Side-chain swaps in a minibinder against a gammaproteobacterial HEAT repeat protein

A methionine near the C-terminus of the target, a HEAT repeat domain-containing protein from Gammaproteobacteria, sits beside a leucine in a nonpolar patch bordered by acidic residues. An 82-residue minibinder lies across this patch and the neighbouring helices. All structures and changes in binding described here come from computation, and none has been measured.

Target sequence: MNRNEALSFLRNHQPMPDDCDLTQELIDKYDEVRKFFIANPDKEVISLFLTSYGNGDGWGVYQLVEDVFYKCHFDDVVLEIKKILENPSIADSVRYWVTQVSAAFSDSKLKKGLEISLNSENEDIRDAAQLSLDMMDN

Starting binder sequence: MSKLEKAALKLADLVIERFAKLGNVGEKLGKYVRLYNYYFRKLRAFLPEEKAKKYVEKIIEKTADEELKKKGREVYEKQLAQ

Co-folded model of the target and the binder:
């Protein structure tokens, strides 16, 4: 797999299908792209991965995506999380996972976006937002 | 102690508190099993193995719901096997 193929895959899956529509072939390809960018860190993919989260847990793969972000500069990750969370119109799947991810990237710049998450009609998003806000308290 | 280790320990303390307060989770069991999987993996990513084990076990032991505790042990064993 080369970089252009990996980027193309991410751009074509914004977001990934719901868990009930996944195939083993599709989720294995997503995981292969994830591993590629862990080995080849690239700030361009931060937003692409953050907006790729489909409804569900990706058969356990979505929780692993954070390993990509641990290879990037902290401030680059924070900036992309901020942009996404401050958009009130993102899909619940994206809001849920990006809110979960933000607990590992605590920064006061995320407060506005996390308050949007805290006011979601979705209990899971609200719970994730409360945890992420609590991580930021001294 | 590193900044990442401090963050992981704070996460562990927050998760302990939340799971201890849940009571019987009922139909939400699957939700909390998935959260165990997620939080245990985060702790294992940021802490040395023996330290991560200590806090994973503490999260499980402090969890109020007995069926969820049982599932937590299964989740952790499955992660270690991978």

In the starting design, binder helix 1 places Lys10, Leu11, Leu14 and Arg18 around target Leu131, Asp134 and Met135. Binder helix 2 pairs Lys28 and Lys31 with acidic target residues, then continues past target Gln63, Glu66 and Tyr70. Each mutant is compared with the baseline, meaning the best design so far, and every swap is in the binder.

The first mutant changes arginine 18 to lysine, which is predicted to be neutral. On helix 1, the arginine forms a salt bridge with target Asp134, hydrogen bonds to the backbone of Asp127 and Gln130, and rests against Gln130 and Leu131. Lysine only grazes Asp127. Keeping a positive charge near this acidic surface may be enough, though no uncharged variant tests that idea. The baseline retains arginine.

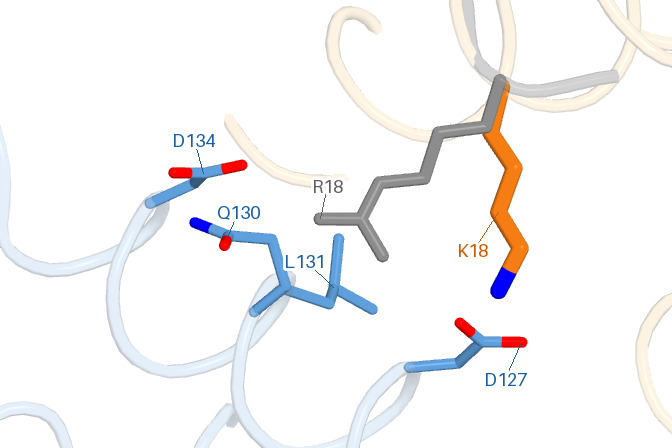
Arginine 18 to lysine, with the old side chain in gray, the new one in orange, and target Asp127, Gln130, Leu131 and Asp134 in blue. In every panel, a dashed line is a polar contact in that particular model; the description keeps to bonds found in a majority of the models.

Swapping leucine 14 to arginine, a turn earlier on helix 1, is predicted to be deleterious. Leucine covers target Leu131, Asp134 and Met135, whereas arginine meets only Asp134 and hydrogen bonds to its backbone. Binder Lys10 loses its own bond to that backbone. The new polar contact probably cannot repay the loss of nonpolar burial, and leucine stays.

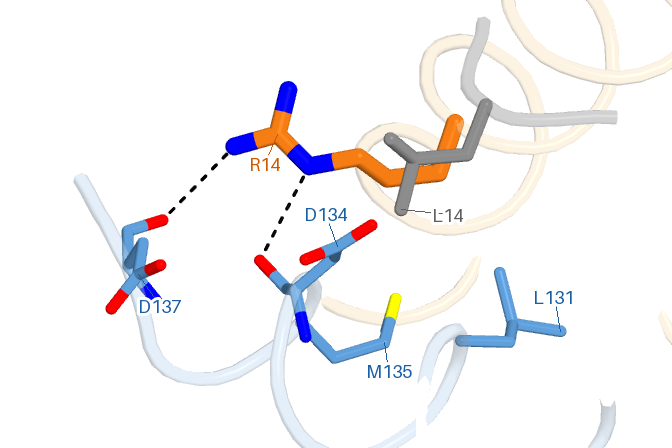
Leucine 14 to arginine, beside target Leu131, Asp134, Met135 and Asp137.

For tyrosine 39 to tryptophan, on helix 2, the predicted effect is negative. Either ring lies against target Leu131, but with tryptophan present, binder Arg18 no longer does. The larger ring may disturb how neighbouring side chains share that leucine. The swap is dropped.

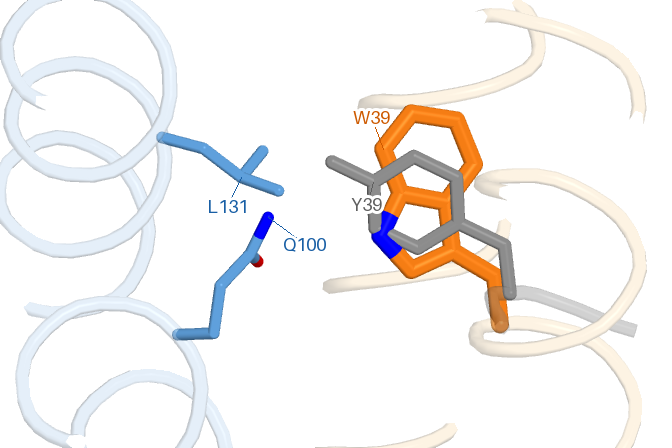
Tyrosine 39 to tryptophan, with target Gln100 and Leu131.

Changing lysine 10 to tyrosine on helix 1 is predicted to be severely damaging. Lysine runs along target Met135 and donates hydrogen bonds to the backbone of Asp134, Met135 and Asp137, where a target helix ends. Tyrosine contacts Met135 and Asn138 without those bonds. Either the missing bonds or the bulk of the ring could be responsible, and this mutant alone cannot separate them. The baseline is unchanged.

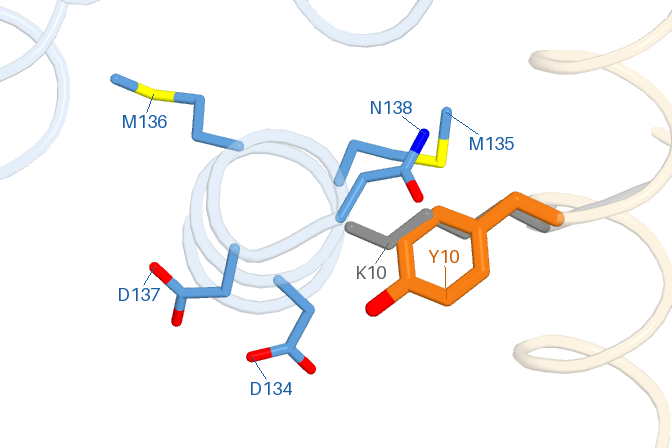
Lysine 10 to tyrosine, alongside target Asp134 through Asn138.

The next mutant combines alanine 7 to asparagine with glycine 23 to glutamate, and the predicted effect is positive. On helix 1, alanine only brushes target Met135, while asparagine sits against Met135 and Ala104 and hydrogen bonds to the Ala104 backbone. The start of the helix also engages: binder Lys3 forms a salt bridge with target Asp75, and binder Leu4 meets target Phe74 and Phe105. Binder Lys10 gives up its bond to the target Asp134 backbone.

Position 23 lies in a binder loop and has no lasting contact with the target as either residue. The contacts therefore point toward position 7, but the gain belongs to the pair, and both swaps enter the baseline.

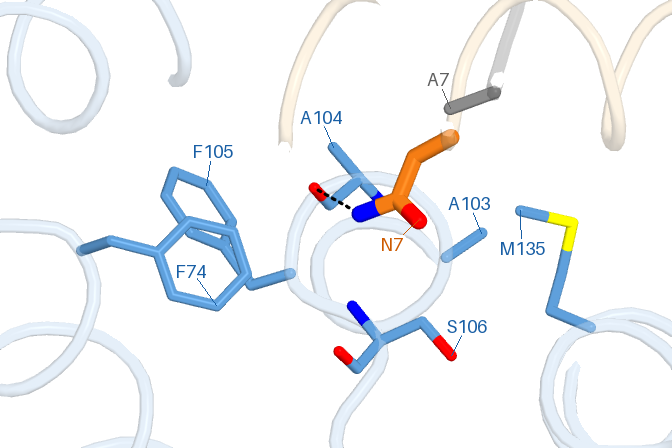
Alanine 7 to asparagine, among target Phe74, Ala104, Phe105 and Met135.

A swap of lysine 31 to alanine on helix 2 is predicted to be deleterious. Lysine forms salt bridges with target Asp124 and Asp127, which alanine cannot reach. A close approach of like charges, between binder Arg41 and target Arg34, also disappears, but any relief seems too small to offset the lost charge pairing. Lys31 is kept.

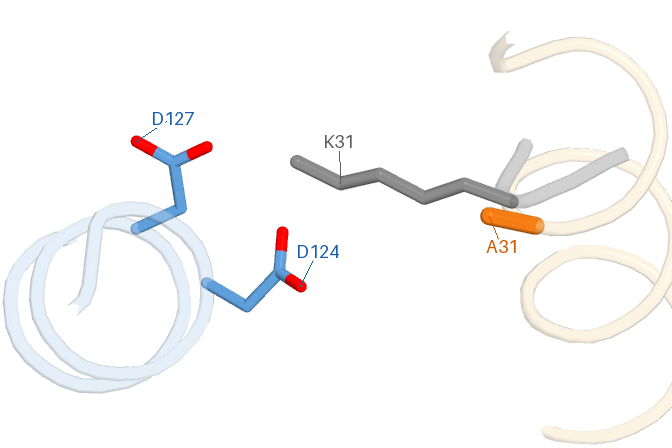
Lysine 31 to alanine, opposite target Asp124 and Asp127.

Turning asparagine 7 to aspartate is predicted to be tolerated, with no clear change. Aspartate lacks the amide hydrogen bond donor, loses the bond to the target Ala104 backbone, and only skims Ala104 and Met135. Binder Lys3 and Leu4 also let go of target Asp75, Phe74 and Phe105. The contacts do not explain why this costs so little, which cautions against treating that hydrogen bond as essential. Asparagine remains in the baseline.

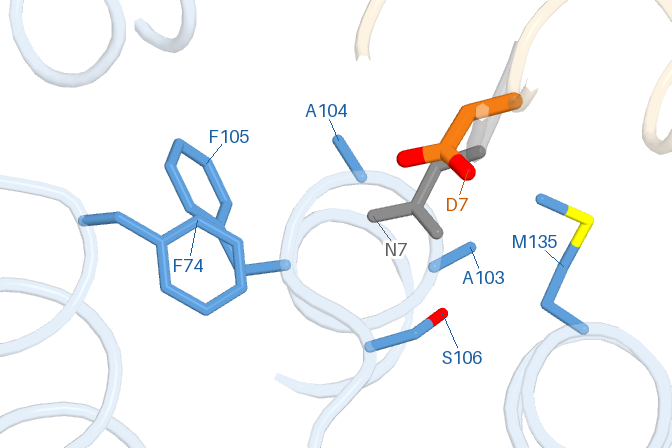
Asparagine 7 to aspartate, near target Phe74, Ala104, Phe105 and Met135.

With lysine 10 to phenylalanine, the predicted effect is strongly negative. Hydrogen bonds to the backbone of target Met135 and Asp137 give way to ring contacts with Met135 and Asn138, and binder Asn7 no longer fits snugly against target Ala104. The resemblance to the tyrosine mutant suggests that the hydroxyl was not the problem there. This swap is also discarded.

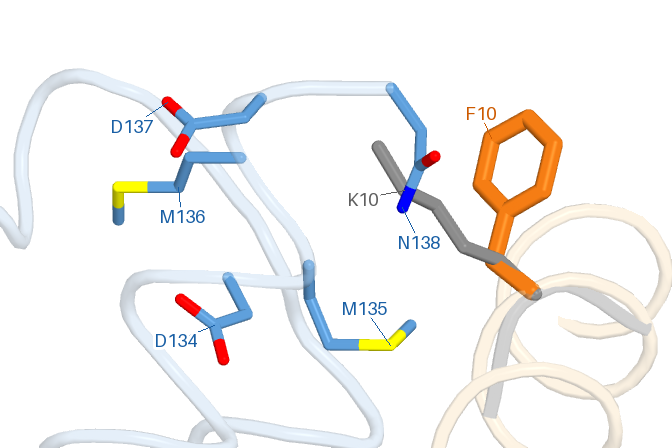
Lysine 10 to phenylalanine, beside target Met135, Asp137 and Asn138.

At the same position, lysine 10 to alanine is predicted to be neutral. Alanine also gives up the bonds to target Met135 and Asp137, and it touches only Asn138. Since those bonds appear dispensable, the aromatic swaps more likely suffer from placing a large, rigid ring against the target's tail. The baseline keeps lysine.

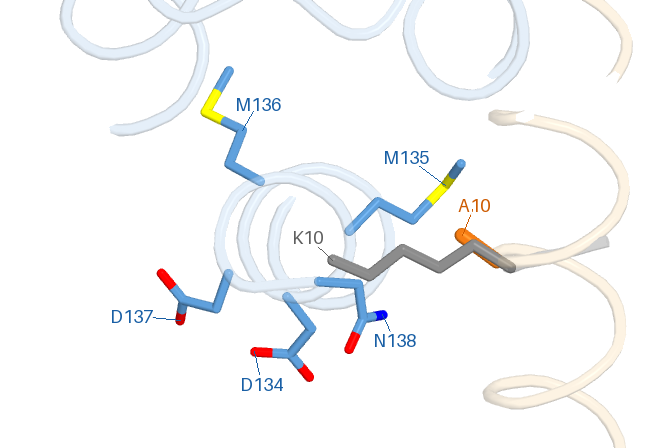
Lysine 10 to alanine, with target Asp134 through Asn138.

On helix 2, changing tyrosine 38 to leucine is predicted to be beneficial. Tyrosine lies against target Gln63, Glu66 and Gln100 and hydrogen bonds to Glu66. Leucine keeps Gln63 and Gln100 but trades Glu66 for Trp97. Further along, binder Arg41 gains contact with target Gln63, and binder Ala45 with target Tyr70. A smaller nonpolar side chain may let the helix settle more comfortably, outweighing the lost hydrogen bond. Leu38 joins the baseline.

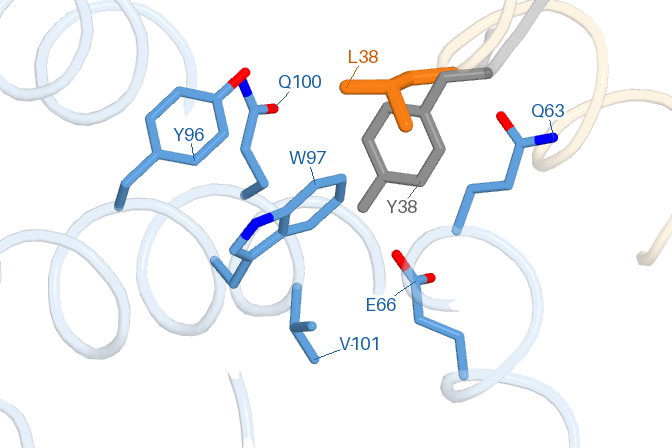
Tyrosine 38 to leucine, among target Gln63, Glu66, Trp97 and Gln100.

Together, leucine 11 to tyrosine and asparagine 37 to tyrosine are predicted to be highly deleterious. On helix 1, Tyr11 keeps the leucine's contacts with target Leu131 and Met135 and adds Ala103. On helix 2, Tyr37 replaces a hydrogen bond to target Gln63 with a glancing touch. Binder Arg18 gains a bond to the target Asp127 backbone, but binder Lys3, Leu4 and Asn7 lose their respective links to target Asp75, Phe105 and the Ala104 backbone. Extra bulk at position 11 may lever the start of helix 1 away, although neither swap is tested alone. Neither is carried forward.

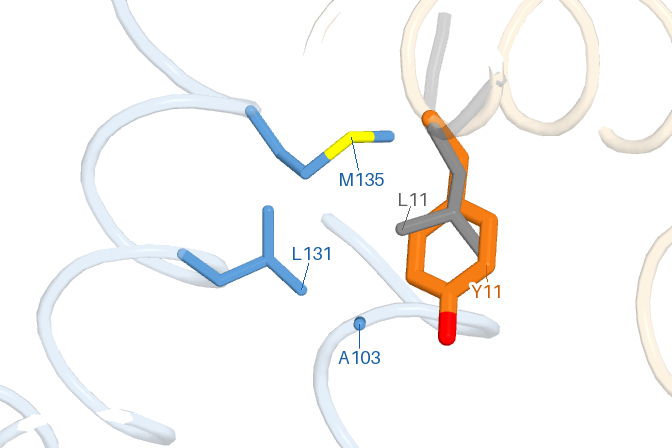
Leucine 11 to tyrosine, with target Ala103, Leu131 and Met135.

The mutant taking lysine 42 to arginine is predicted to be neutral. From helix 2, either side chain forms a salt bridge with target Glu66 and a hydrogen bond to the Gln100 backbone, and arginine also reaches Ala104. Smaller contacts shift in both directions: binder Arg34 meets target Asp57, for example, while binder Leu38 leaves target Trp97. Preserving the main polar interactions probably accounts for the even result. Lysine stays.

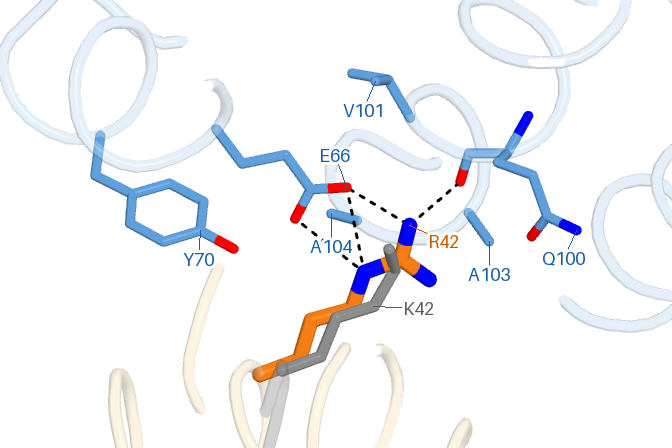
Lysine 42 to arginine, near target Glu66, Tyr70, Gln100 and Ala104.

Swapping asparagine 7 to glutamine has a negative predicted effect. In the current baseline, asparagine nestles among target Ala104, Ser106 and Met135 and bonds to the Ala104 backbone. Glutamine, longer by a methylene, bonds to the Ser106 backbone instead and lies against Phe74 and Ser106. The salt bridge from binder Lys3 to target Asp75 is lost. The longer amide seems to overshoot the niche, and it is not adopted.

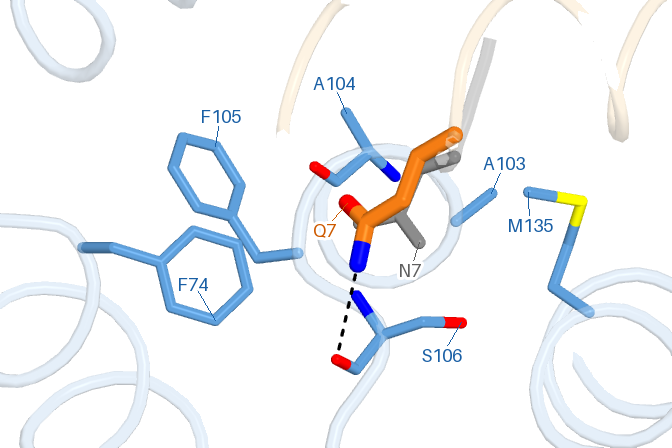
Asparagine 7 to glutamine, with target Phe74, Ala104, Ser106 and Met135.

Another mutant at this position, asparagine 7 to valine, is predicted to be damaging. Valine offers no side-chain hydrogen bond and makes only faint contact with target Ala103 and Met135, while binder Lys3 and Leu4 part from target Asp75 and Phe105. Aspartate loses similar contacts on an earlier baseline without penalty, so the shape and polarity it shares with asparagine may matter more than any particular bond. Asn7 is retained.

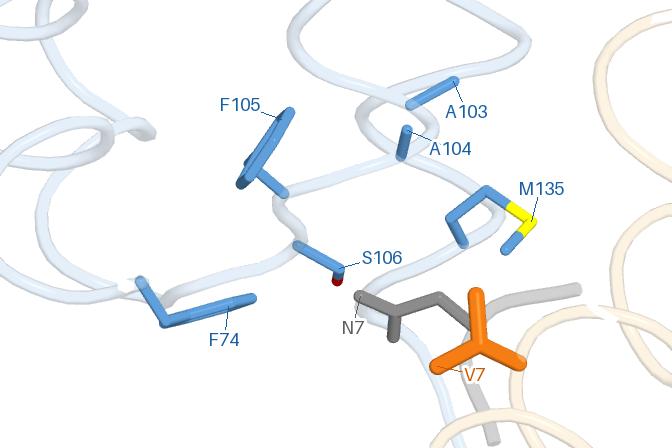
Asparagine 7 to valine, beside target Ala103, Ala104, Ser106 and Met135.

Changing leucine 14 to isoleucine is predicted to be tolerated, without a gain. Isoleucine loses target Leu131 but still covers Asp134 and Met135. Set beside the arginine mutant, this suggests that nonpolar contact with Met135 counts for more than the exact branching of the side chain. The baseline continues with leucine.

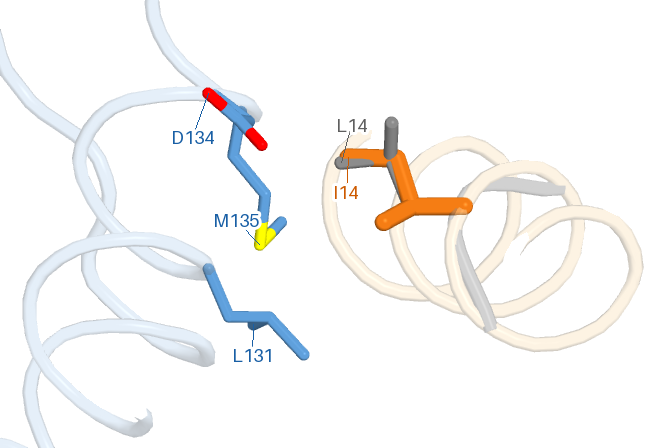
Leucine 14 to isoleucine, with target Leu131, Asp134 and Met135.

For lysine 10 to isoleucine, the predicted effect is negligible. Lysine's hydrogen bond to the target Met135 backbone goes, and isoleucine leans on Met135 and Asn138. The aromatic rings touch these same residues, so the contacts alone do not explain the difference, and ring size and shape remain the likelier cause. Lysine again stays in place.

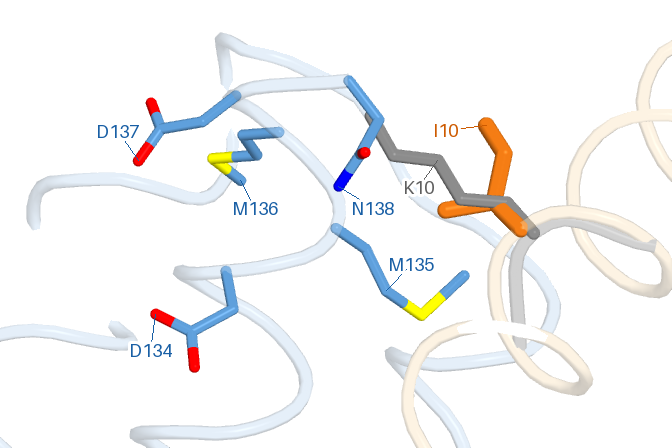
Lysine 10 to isoleucine, alongside target Met135, Asp137 and Asn138.

Pairing lysine 42 to histidine with alanine 45 to tryptophan, both on helix 2, is predicted to be deleterious. Histidine gives up the salt bridge to target Glu66 and the bond to the Gln100 backbone, instead hydrogen bonding to Tyr70 and touching Ala104. Tryptophan spreads over target Asp67, Tyr70 and Lys71, where alanine meets only Tyr70. Among other shifts, binder Lys3, Leu4 and Asn7 each lose some contact. The missing charge pair is a plausible cause, but the tryptophan's bulk cannot be excluded. Both swaps are dropped.

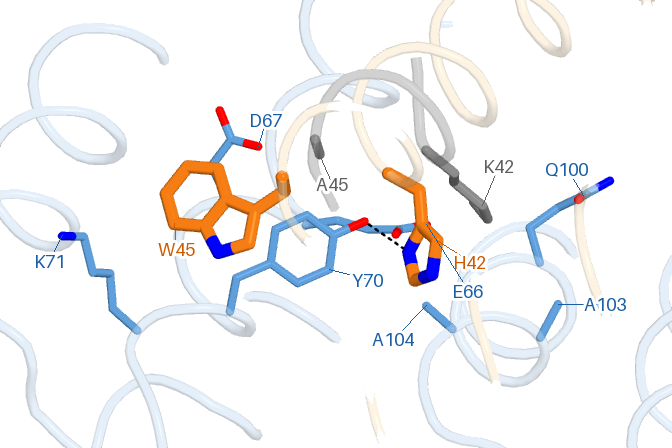
Lysine 42 to histidine and alanine 45 to tryptophan, with target Glu66, Asp67, Tyr70, Lys71, Gln100 and Ala104.

Further along helix 2, phenylalanine 46 to isoleucine is predicted to be advantageous. Both side chains rest on target Tyr70, and the differences appear elsewhere. Binder Leu4 gains target Ala104 and binder Lys42 lies more closely along target Glu66, while binder Leu38 and Arg41 lose touch with target Trp97 and Gln63. The more compact side chain may seat the helices better, though these mixed changes give no firm explanation. Ile46 is carried forward.

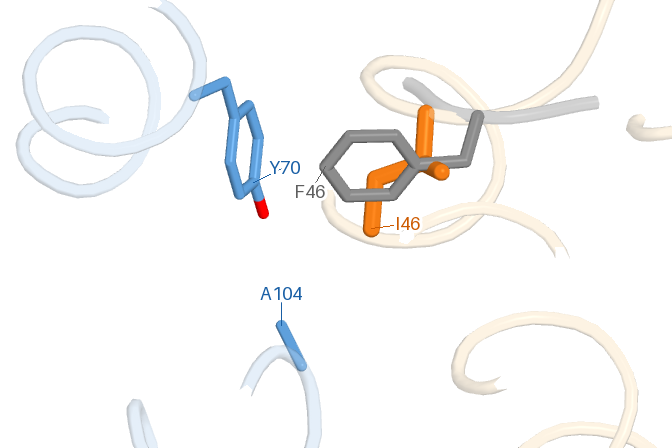
Phenylalanine 46 to isoleucine, next to target Tyr70 and Ala104.

The best design overall carries alanine 7 to asparagine, glycine 23 to glutamate, tyrosine 38 to leucine and phenylalanine 46 to isoleucine. It is predicted to bind far better than the starting design, and its interface is modelled with confidence.

Final binder sequence: MSKLEKNALKLADLVIERFAKLENVGEKLGKYVRLYNLYFRKLRAILPEEKAKKYVEKIIEKTADEELKKKGREVYEKQLAQ

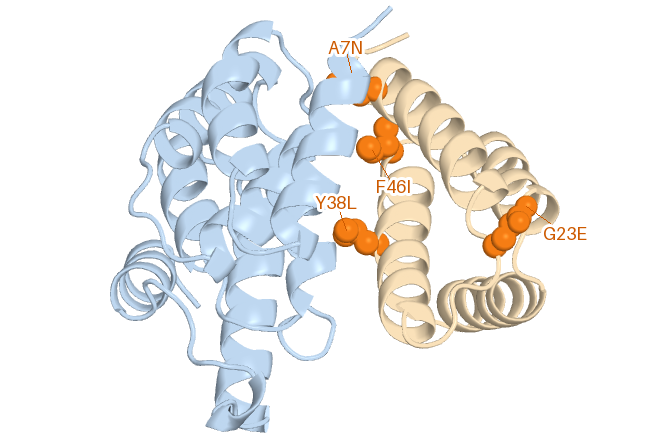
The whole final complex, with the target in pale blue, the binder in pale orange, and the side chains that differ from the start as orange spheres.

Against this target, the predictions favor a binder that covers target Leu131 and Met135 with moderately sized, largely nonpolar side chains: leucine at 11, leucine or isoleucine at 14, and tyrosine in preference to tryptophan at 39. Around that patch they favor positive charge facing the target's acids, with binder Lys31 at target Asp124 and Asp127, and lysine or arginine at binder positions 18 and 42. Binder position 7 suits a short polar residue near target Ala104, either asparagine or aspartate, both assessed with Glu23 in the binder loop. On helix 2, leucine at 38 and isoleucine at 46 are preferred to the starting aromatics.

The predictions weigh heavily against aromatic rings at binder position 10, where lysine, alanine and isoleucine are all acceptable, and against tyrosines at 11 and 37 together. They also disfavor arginine at 14, alanine at 31, glutamine or valine at 7, and histidine at 42 combined with tryptophan at 45.